Nanobody replacements against a periplasmic divalent cation tolerance protein

This site on the periplasmic divalent cation tolerance protein from Enterobacterales poses a mixed chemical problem. Aromatic and aliphatic side chains lie among charged and polar ones, across helices, loops and strands, so a binder has to cover greasy surface without stranding polar groups. All structures and effects on binding here come from computation, not experiment.

Target: MIIILCTTPKDMSIVLNLTKTLLHHKLAACITLLQEARSFYYWGNALKEQDELQLLIKTRSSLKEAVLNTIQQLHPYKVPEFLVLPIIDGEPNYLSWMQSVLRKH

Starting nanobody: QVQLVESGGGLVQAGGSLRLSCAASGFTGGIAWMHWYRQAPGKEREWVAAITVKNGITHYADSVKGRFTISRDNAKNTVYLQMNSLKPEDTAVYYCNVYEYVNERSVDSYWGQGTQVTVSA

Predicted structure:
């Protein structure tokens, strides 16, 4: 099991489209939206900061590429954040629920 | 200088059709997404439809699915909203909203002035 970190603009229509599509196709078991985030990074020589929304996409490792393809089609950034974190442990009934609602390979 | 100009609003009877246009100009970055929103008097602004520029994928709010069609003309940087089977509850000011790429990992958002759509019973 993995968690995928993905930021979006502060726009609920993007969040709703991404979450509905991923959940409908059983590519994610649960998607948690965290409150406003502020991202800081350099672009060229300029420090950038922007307000964003943070998604936590809870899914299976074997579905990673399908989730990436969906995000690339539906995300407004050319290079959206897509960071994969392994779930090293969890409550067994919760992990079993995740497996039961996710698409088979 | 970024400009979004909506047009095509007006008064129409229930069951009728209208086509809204939004012409986008003055963008120095590429356009990522184009949207329609609407706001009825005394209500919050709500999202209606979106189209991605890259691959032309469309999305709709449940309240307009099957009745409204968003499309764009790549050559003119223009987005359209074809509104069919109009209902009195579709009465609102319709706004064009556009995302422009700032860089490869971010966008800026721009809004038009709006165009009034009034659907009479």
């Amino acid at each position: 099991m993995i968690i995928i970190l993905c930021t979006t603009p502060k726009d609920m229509s993007i969040v709703l489209n991404l979450t509905k599509t991923l959940l409908h196709h059983k590519l994610a078991a649960c998607i948690t939206l965290l409150q406003e985030a502020r991202s800081f990074y350099y672009w060229g020589n300029a420090l950038k900061e922007q307000d964003e929304l943070q998604l936590l996409i809870k899914t299976r490792s074997s579905l990673k590429e399908a989730v990436l393809n969906t995000i690339q089609q539906l995300h407004p950034y050319k290079v959206p954040e897509f960071l994969v974190l392994p779930i090293i442990d969890g409550e067994p009934n919760y992990l079993s629920w995740m497996q039961s609602v996710l698409r088979k390979h | 200088q970024v400009q979004l100009v909506e047009s095509g609003g007006g008064l129409v009877q229930a069951g009728g059709s209208l086509r809204l246009s939004c012409a986008a100009s003055g963008f120095t970055g590429g356009i990522a997404w184009m949207h329609w929103y609407r706001q009825a008097p005394g209500k919050e602004r709500e999202w209606v439809a979106a189209i991605t520029v890259k691959n032309g994928i469309t999305h709709y709010a449940d309240s307009v699915k099957g009745r409204f069609t968003i499309s764009r003309d790549n050559a003119k940087n223009t987005v359209y909203l074809q509104m069919n089977s109009l209902k009195p509850e579709d009465t609102a000011v319709y706004y064009c909203n556009v995302y422009e790429y700032v860089n490869e990992r971010s966008v800026d958002s721009y809004w038009g002035q709006g165009t009034q759509v009034t659907v009479s019973a």

Numbering is sequential along each chain, with no antibody scheme. Replacements are always in the binder. Each candidate is compared with the parent, meaning the best design so far.

1. A32Y and Y101R alter CDR1 and CDR3. Ala32 only grazes target Pro76, while Tyr101 lies against target Tyr77 and Lys78. The pair is predicted to be damaging and is dropped. No reliable pose emerges to explain this, though arginine beside the target's lysine could bring charge repulsion.

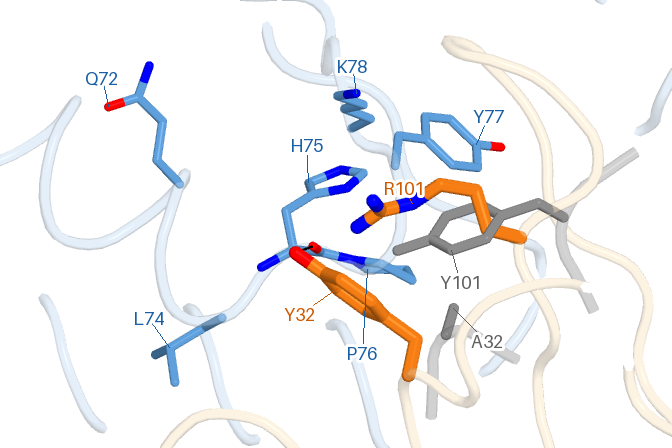
Y101R and A32Y near target Pro76, Tyr77 and Lys78, with old side chains gray, new ones orange and target residues blue. The close-ups each come from a single predicted structure, whose polar contacts are dashed; the text goes by what most predictions agree on, which may be fewer bonds.

2. Next come W33E and E104D. Trp33 in CDR1 covers target Leu74, His75 and Pro76. Glu104 in CDR3 touches target Trp43 and pairs backbone to backbone with Lys78 and Val79. This is predicted to be strongly advantageous and becomes the parent. Glu33 touches only Pro76, and Asp104 keeps the old contacts. Binder Lys54 and Asn55 gain hydrogen bonds to the backbone of target Gln72 and Gln73, while binder Ser106 loses its bond to target Tyr41. Removing the bulky indole may let CDR2 settle closer, but neither replacement is isolated.

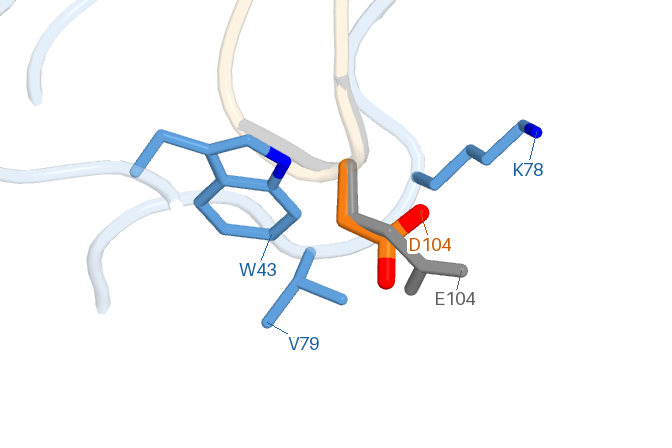
E104D beside target Trp43, Lys78 and Val79.

3. T52I changes a CDR2 threonine with no lasting target contact, and D104N neutralizes the aspartate against target Trp43, Lys78 and Val79. The combination is predicted to be advantageous, and both are carried forward. Ile52 reaches target Leu74, a plausible hydrophobic gain, while Asn104 preserves the packing and backbone pairing. At target Asn17, binder Trp47 gains contact and binder His59 loses a hydrogen bond.

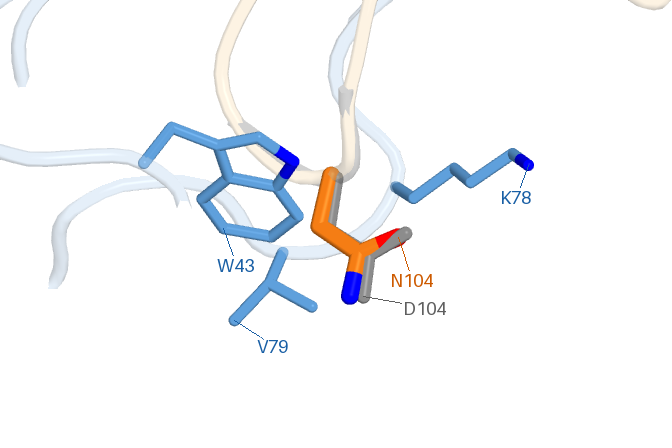
D104N with target Trp43, Lys78 and Val79.

4. I52V shortens the side chain touching target Leu74, and N104I replaces the amide against target Trp43, Lys78 and Val79. The change is predicted to be damaging, so the parent stays. Val52 scarcely reaches Leu74. Ile104 keeps the backbone pairing but loses packing against Lys78, and binder Arg105 gains a hydrogen bond to target Gln50. Either lost contact could account for the cost.

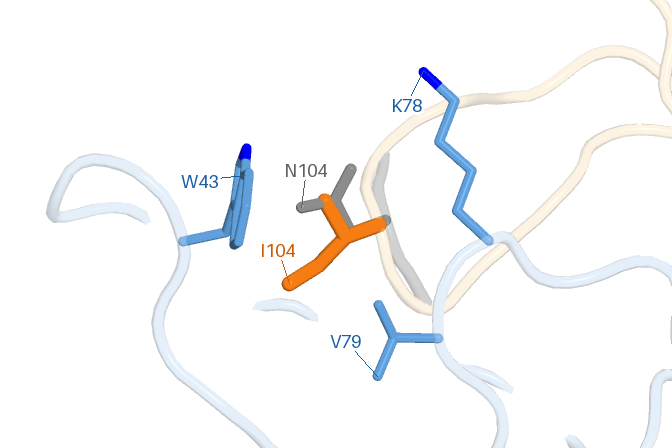
N104I next to target Trp43, Lys78 and Val79.

5. H35I and H59Y replace two histidines. His35 in CDR1 brushes target Ser13 and Ile14, and His59 in CDR2 rests on target Asn17 and Leu74. Together they are predicted to be severely damaging. Ile35 remains marginal, and Tyr59 keeps Asn17 but loses Leu74. Binder Glu33 and Trp47 also lose contacts, suggesting a shifted fit against the target helices.

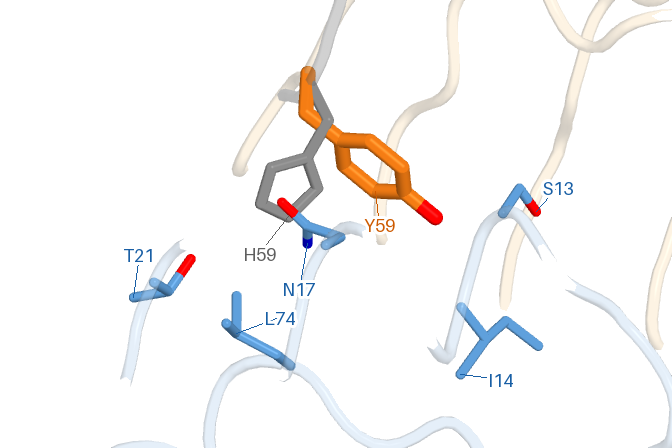
H59Y near target Ile14, Asn17 and Leu74.

6. I57P and Y99I act on CDR2 and CDR3. Ile57 touches target Leu74, while Tyr99 lies against target Asp11 and Ile14 and hydrogen bonds to Asp11. The candidate is predicted to be very damaging, and its placement is uncertain. Proline may distort CDR2, and isoleucine has no hydroxyl to offer the aspartate.

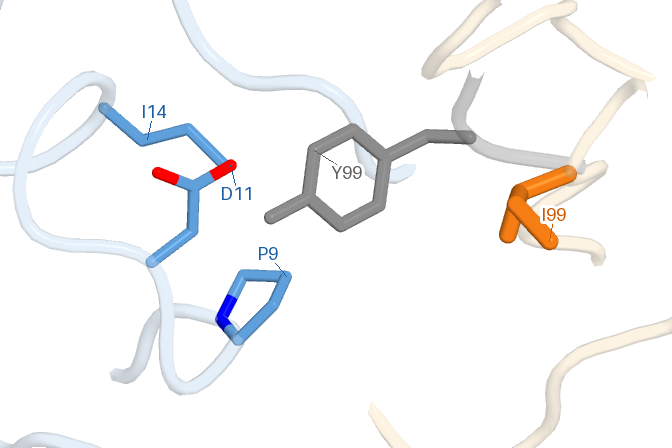
Y99I by target Pro9, Asp11 and Ile14.

7. E33G removes the side chain on target Pro76, and N104Q lengthens the one against target Trp43, Lys78 and Val79. This pairing is predicted to be highly damaging. Gly33 has no lasting contact, whereas Gln104 keeps those of asparagine. Neighboring contacts reshuffle, with binder Lys54 giving up packing on target Gln73 and bonding to the His75 backbone. An empty, more flexible position 33 is a plausible cause.

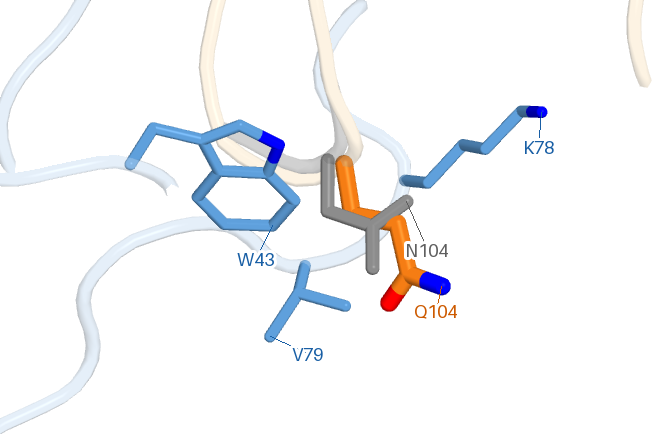
N104Q against target Trp43, Lys78 and Val79.

8. E33F puts a ring where glutamate meets target Pro76, and Y99Q removes the ring that meets target Asp11 and Ile14. The result is predicted to be strongly damaging. Phe33 touches target Ile14, His75 and Pro76, and Gln99 still hydrogen bonds to Asp11 but loses its packing. The hydrogen bond alone may be insufficient, or added bulk at 33 may disturb CDR2, where Lys54 loses contact with target Gln73.

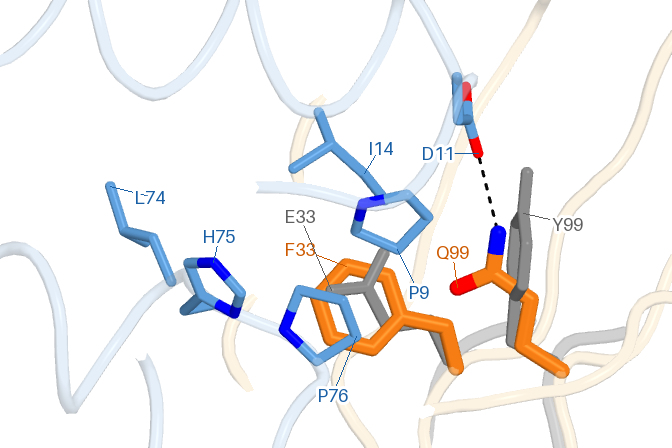
E33F and Y99Q among target Asp11, Ile14, His75 and Pro76.

9. Y101W and N103L both lie in CDR3. Tyr101 touches target Lys78, while Asn103 hydrogen bonds to target Tyr41 and rests against Trp43. These replacements are predicted to be severely damaging, with no dependable model of the complex. Leucine cannot make the Tyr41 bond, and tryptophan may be too large.

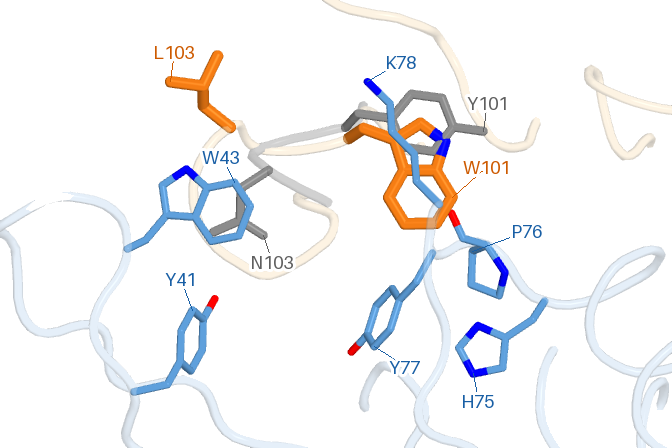
Y101W and N103L overlaid on the parent's pose, near target Tyr41, Trp43 and Lys78.

10. Y101Q takes the ring away from target Lys78, and S106R enlarges a CDR3 serine that skims target Tyr41, Gln50 and Tyr77. The pair is predicted to be very damaging and yields no trustworthy pose. Lost aromatic packing or crowding by arginine could be responsible.

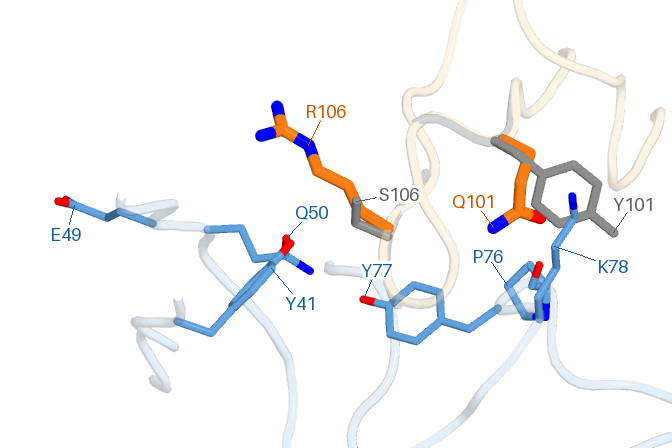
Y101Q and S106R near target Tyr41, Gln50, Tyr77 and Lys78.

11. E33W and N104E restore the starting residues at the positions touching target Pro76 and target Trp43, Lys78 and Val79. Going back is predicted to be strongly damaging. Trp33 spreads over target Ile14, Leu74, His75 and Pro76, Glu104 keeps the usual contacts, and binder Trp47 loses target Asn17. This agrees with candidate 2: covering more surface at 33 need not mean a better fit.

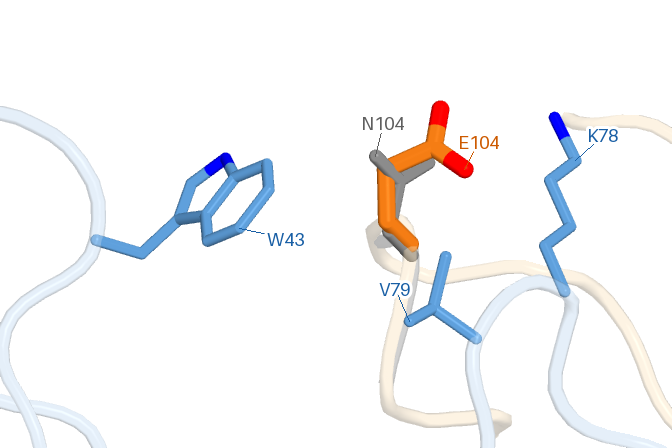
N104E facing target Trp43, Lys78 and Val79.

12. Y99N and R105G shrink two CDR3 residues. Tyr99 engages target Asp11 and Ile14. Arg105 lies on target Tyr41, makes a backbone hydrogen bond with Gln50 and forms a salt bridge with Glu52. The combination is predicted to be highly damaging. The pose is unresolved, perhaps because CDR3 loses support on two patches at once.

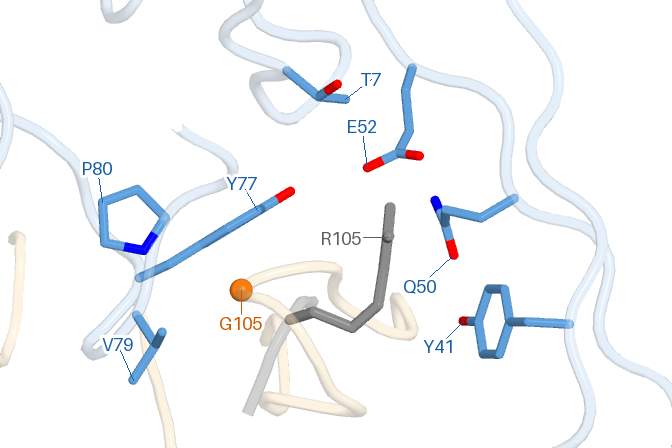
R105G near target Tyr41, Gln50 and Glu52.

13. R105N replaces the arginine engaging target Tyr41, Gln50 and Glu52, and S106T adds a methyl to its lightly contacting neighbor. This is predicted to be severely damaging, again without a reliable pose. Asparagine is short and neutral, so loss of the salt bridge is a reasonable suspect.

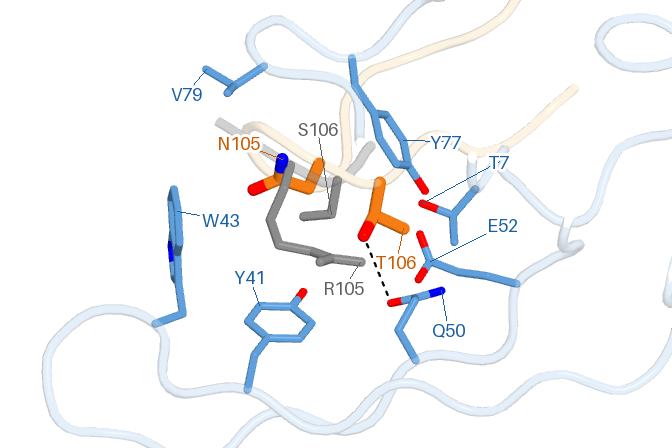
R105N and S106T beside target Tyr41, Gln50 and Glu52.

14. E33T shortens the residue on target Pro76, and R105I makes the partner of target Tyr41, Gln50 and Glu52 nonpolar. The candidate is predicted to be very damaging. Thr33 still touches Pro76. Ile105 lies against Tyr41 and Trp43 but loses both polar interactions. Binder Ser106 regains its Tyr41 bond, while binder Asn104 and Val107 lose packing. Hydrophobic contact seems a poor substitute for what arginine supplies.

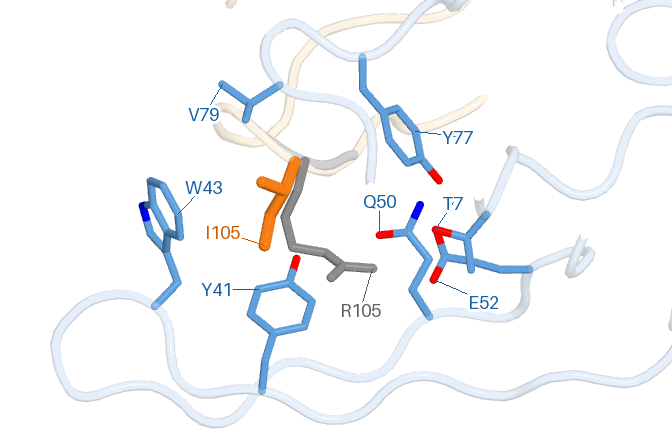
R105I among target Tyr41, Trp43, Gln50 and Glu52.

15. N97D charges a CDR3 residue that grazes target Asp11, and Y99S cuts back the tyrosine on target Asp11 and Ile14. Together they are predicted to be strongly damaging, and no clear binding arrangement appears. The new carboxylate may repel Asp11, while serine probably cannot reach as tyrosine does.

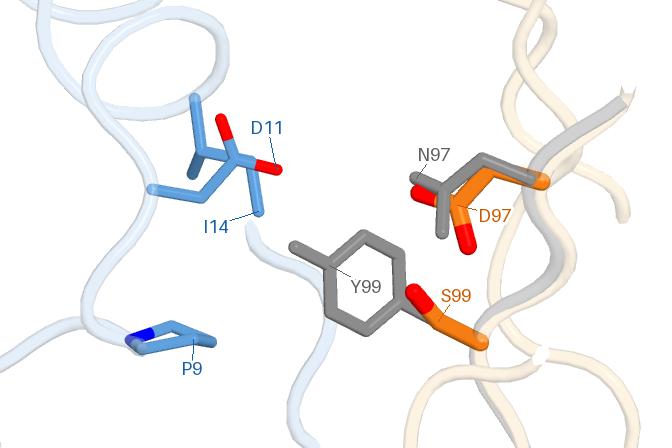
Y99S and N97D overlaid on the parent's pose, by target Pro9, Asp11 and Ile14.

16. Y99N removes the ring at target Asp11 and Ile14, while N104Y adds one at target Trp43, Lys78 and Val79. The exchange is predicted to be highly damaging. Asn99 hardly reaches its partners and loses the hydrogen bond, whereas Tyr104 retains the packing and backbone pairing. The contacts point toward position 99 as the likelier cause.

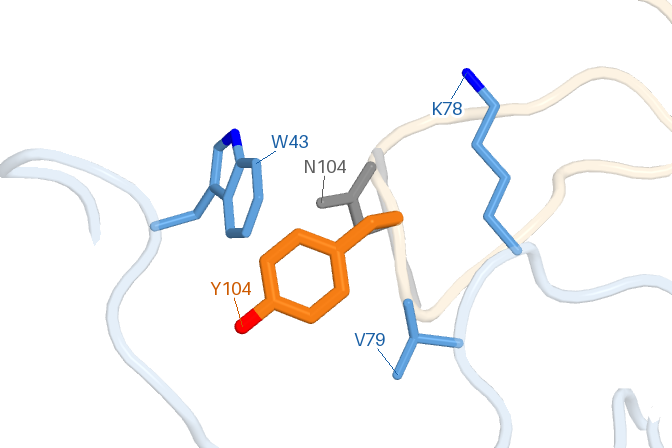
N104Y alongside target Trp43, Lys78 and Val79.

17. N104I and R105K change adjacent residues, the first against target Trp43, Lys78 and Val79, the second engaging target Tyr41, Gln50 and Glu52. The pair is predicted to be tolerated, with essentially no change, and the parent stays. Ile104 keeps the contacts of asparagine. Lys105 retains only Tyr41 packing, and binder His59 gains a hydrogen bond to target Asn17. The salt bridge therefore seems dispensable when a long, positive side chain remains. The tolerance of Ile104 also casts suspicion on Val52 in candidate 4.

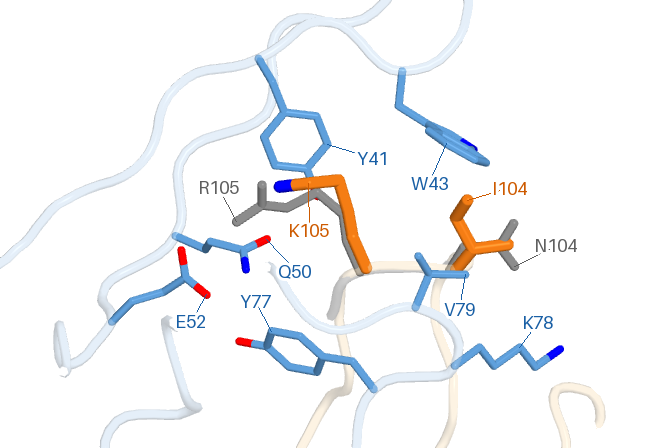
N104I and R105K with target Tyr41, Trp43, Glu52, Lys78 and Val79.

18. N103F and N104M replace two amides with hydrophobic groups. Asn103 engages target Tyr41 and Trp43, and Asn104 meets target Trp43, Lys78 and Val79. This is predicted to be severely damaging, leaving the pose undetermined. Since 104 can accept isoleucine, the bulk and missing hydrogen bond of Phe103 look more suspect.

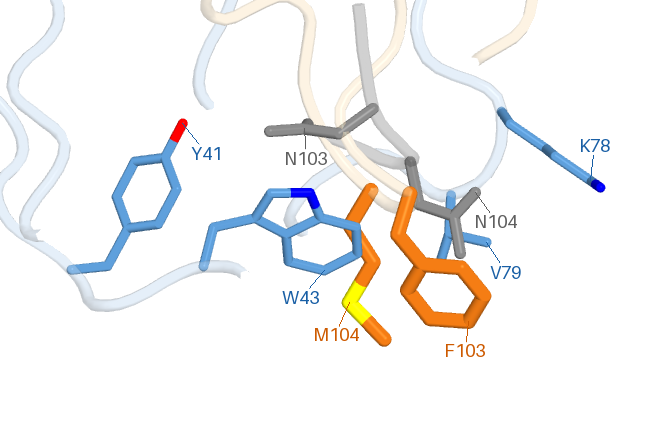
N104M and N103F near target Tyr41, Trp43, Lys78 and Val79.

19. E33D shortens the acid on target Pro76, and Y99L replaces the tyrosine on target Asp11 and Ile14. The change is predicted to be damaging and is not kept. Asp33 only brushes target Ile14 and Pro76. Leu99 touches Pro76 instead of Asp11 and Ile14, and binder Lys54 gains a bond to the target His75 backbone. Leucine may recover some packing, but cannot hydrogen bond to Asp11.

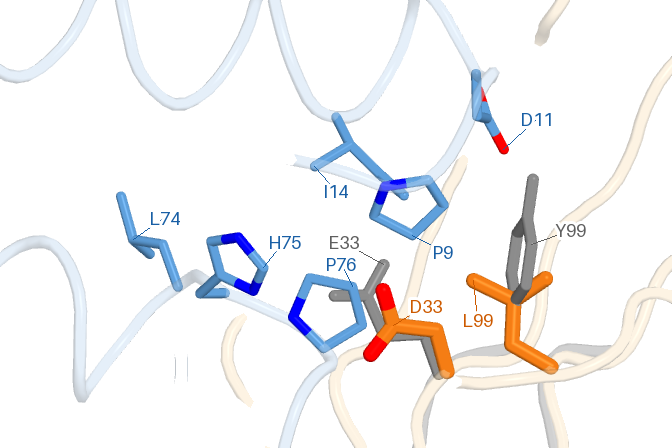
Y99L and E33D among target Asp11, Ile14 and Pro76.

The best design overall is candidate 3, which differs from the start by W33E, T52I and E104N. It is predicted to bind far better than the starting nanobody, with a confidently modelled interface.

Final sequence: QVQLVESGGGLVQAGGSLRLSCAASGFTGGIAEMHWYRQAPGKEREWVAAIIVKNGITHYADSVKGRFTISRDNAKNTVYLQMNSLKPEDTAVYYCNVYEYVNNRSVDSYWGQGTQVTVSA

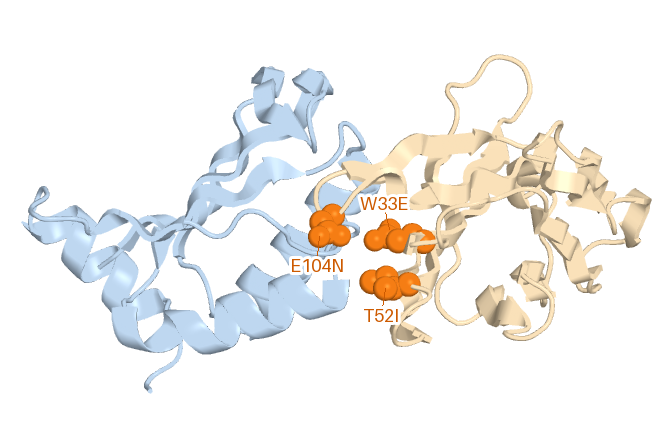
The final complex, target pale blue and binder pale orange, with side chains that differ from the start as orange spheres.

The predictions favor a binder whose CDR3 carries much of the interface. They favor tyrosine at 99, offering both packing and a hydrogen bond to target Asp11, tyrosine at 101 against target Lys78, and a small polar amide at 103 for target Tyr41. Position 104 pairs with target Lys78 and Val79 through its backbone, and asparagine or isoleucine can serve. Position 105 appears to need a long, positive side chain along target Tyr41, near Glu52.

Around target Leu74 and Pro76, the favored binder has isoleucine at 52 and 57, histidine at 59 and glutamate at 33, with Lys54 and Asn55 bonding to the target backbone. Its framework Tyr37 and Trp47 also contact the target, though neither is varied here.

The predictions argue against large aromatics or glycine at 33, losing the tyrosines at 99 or 101, hydrophobic residues at 103, and neutral residues at 105. Because every candidate combines replacements, these preferences for individual positions remain inferences.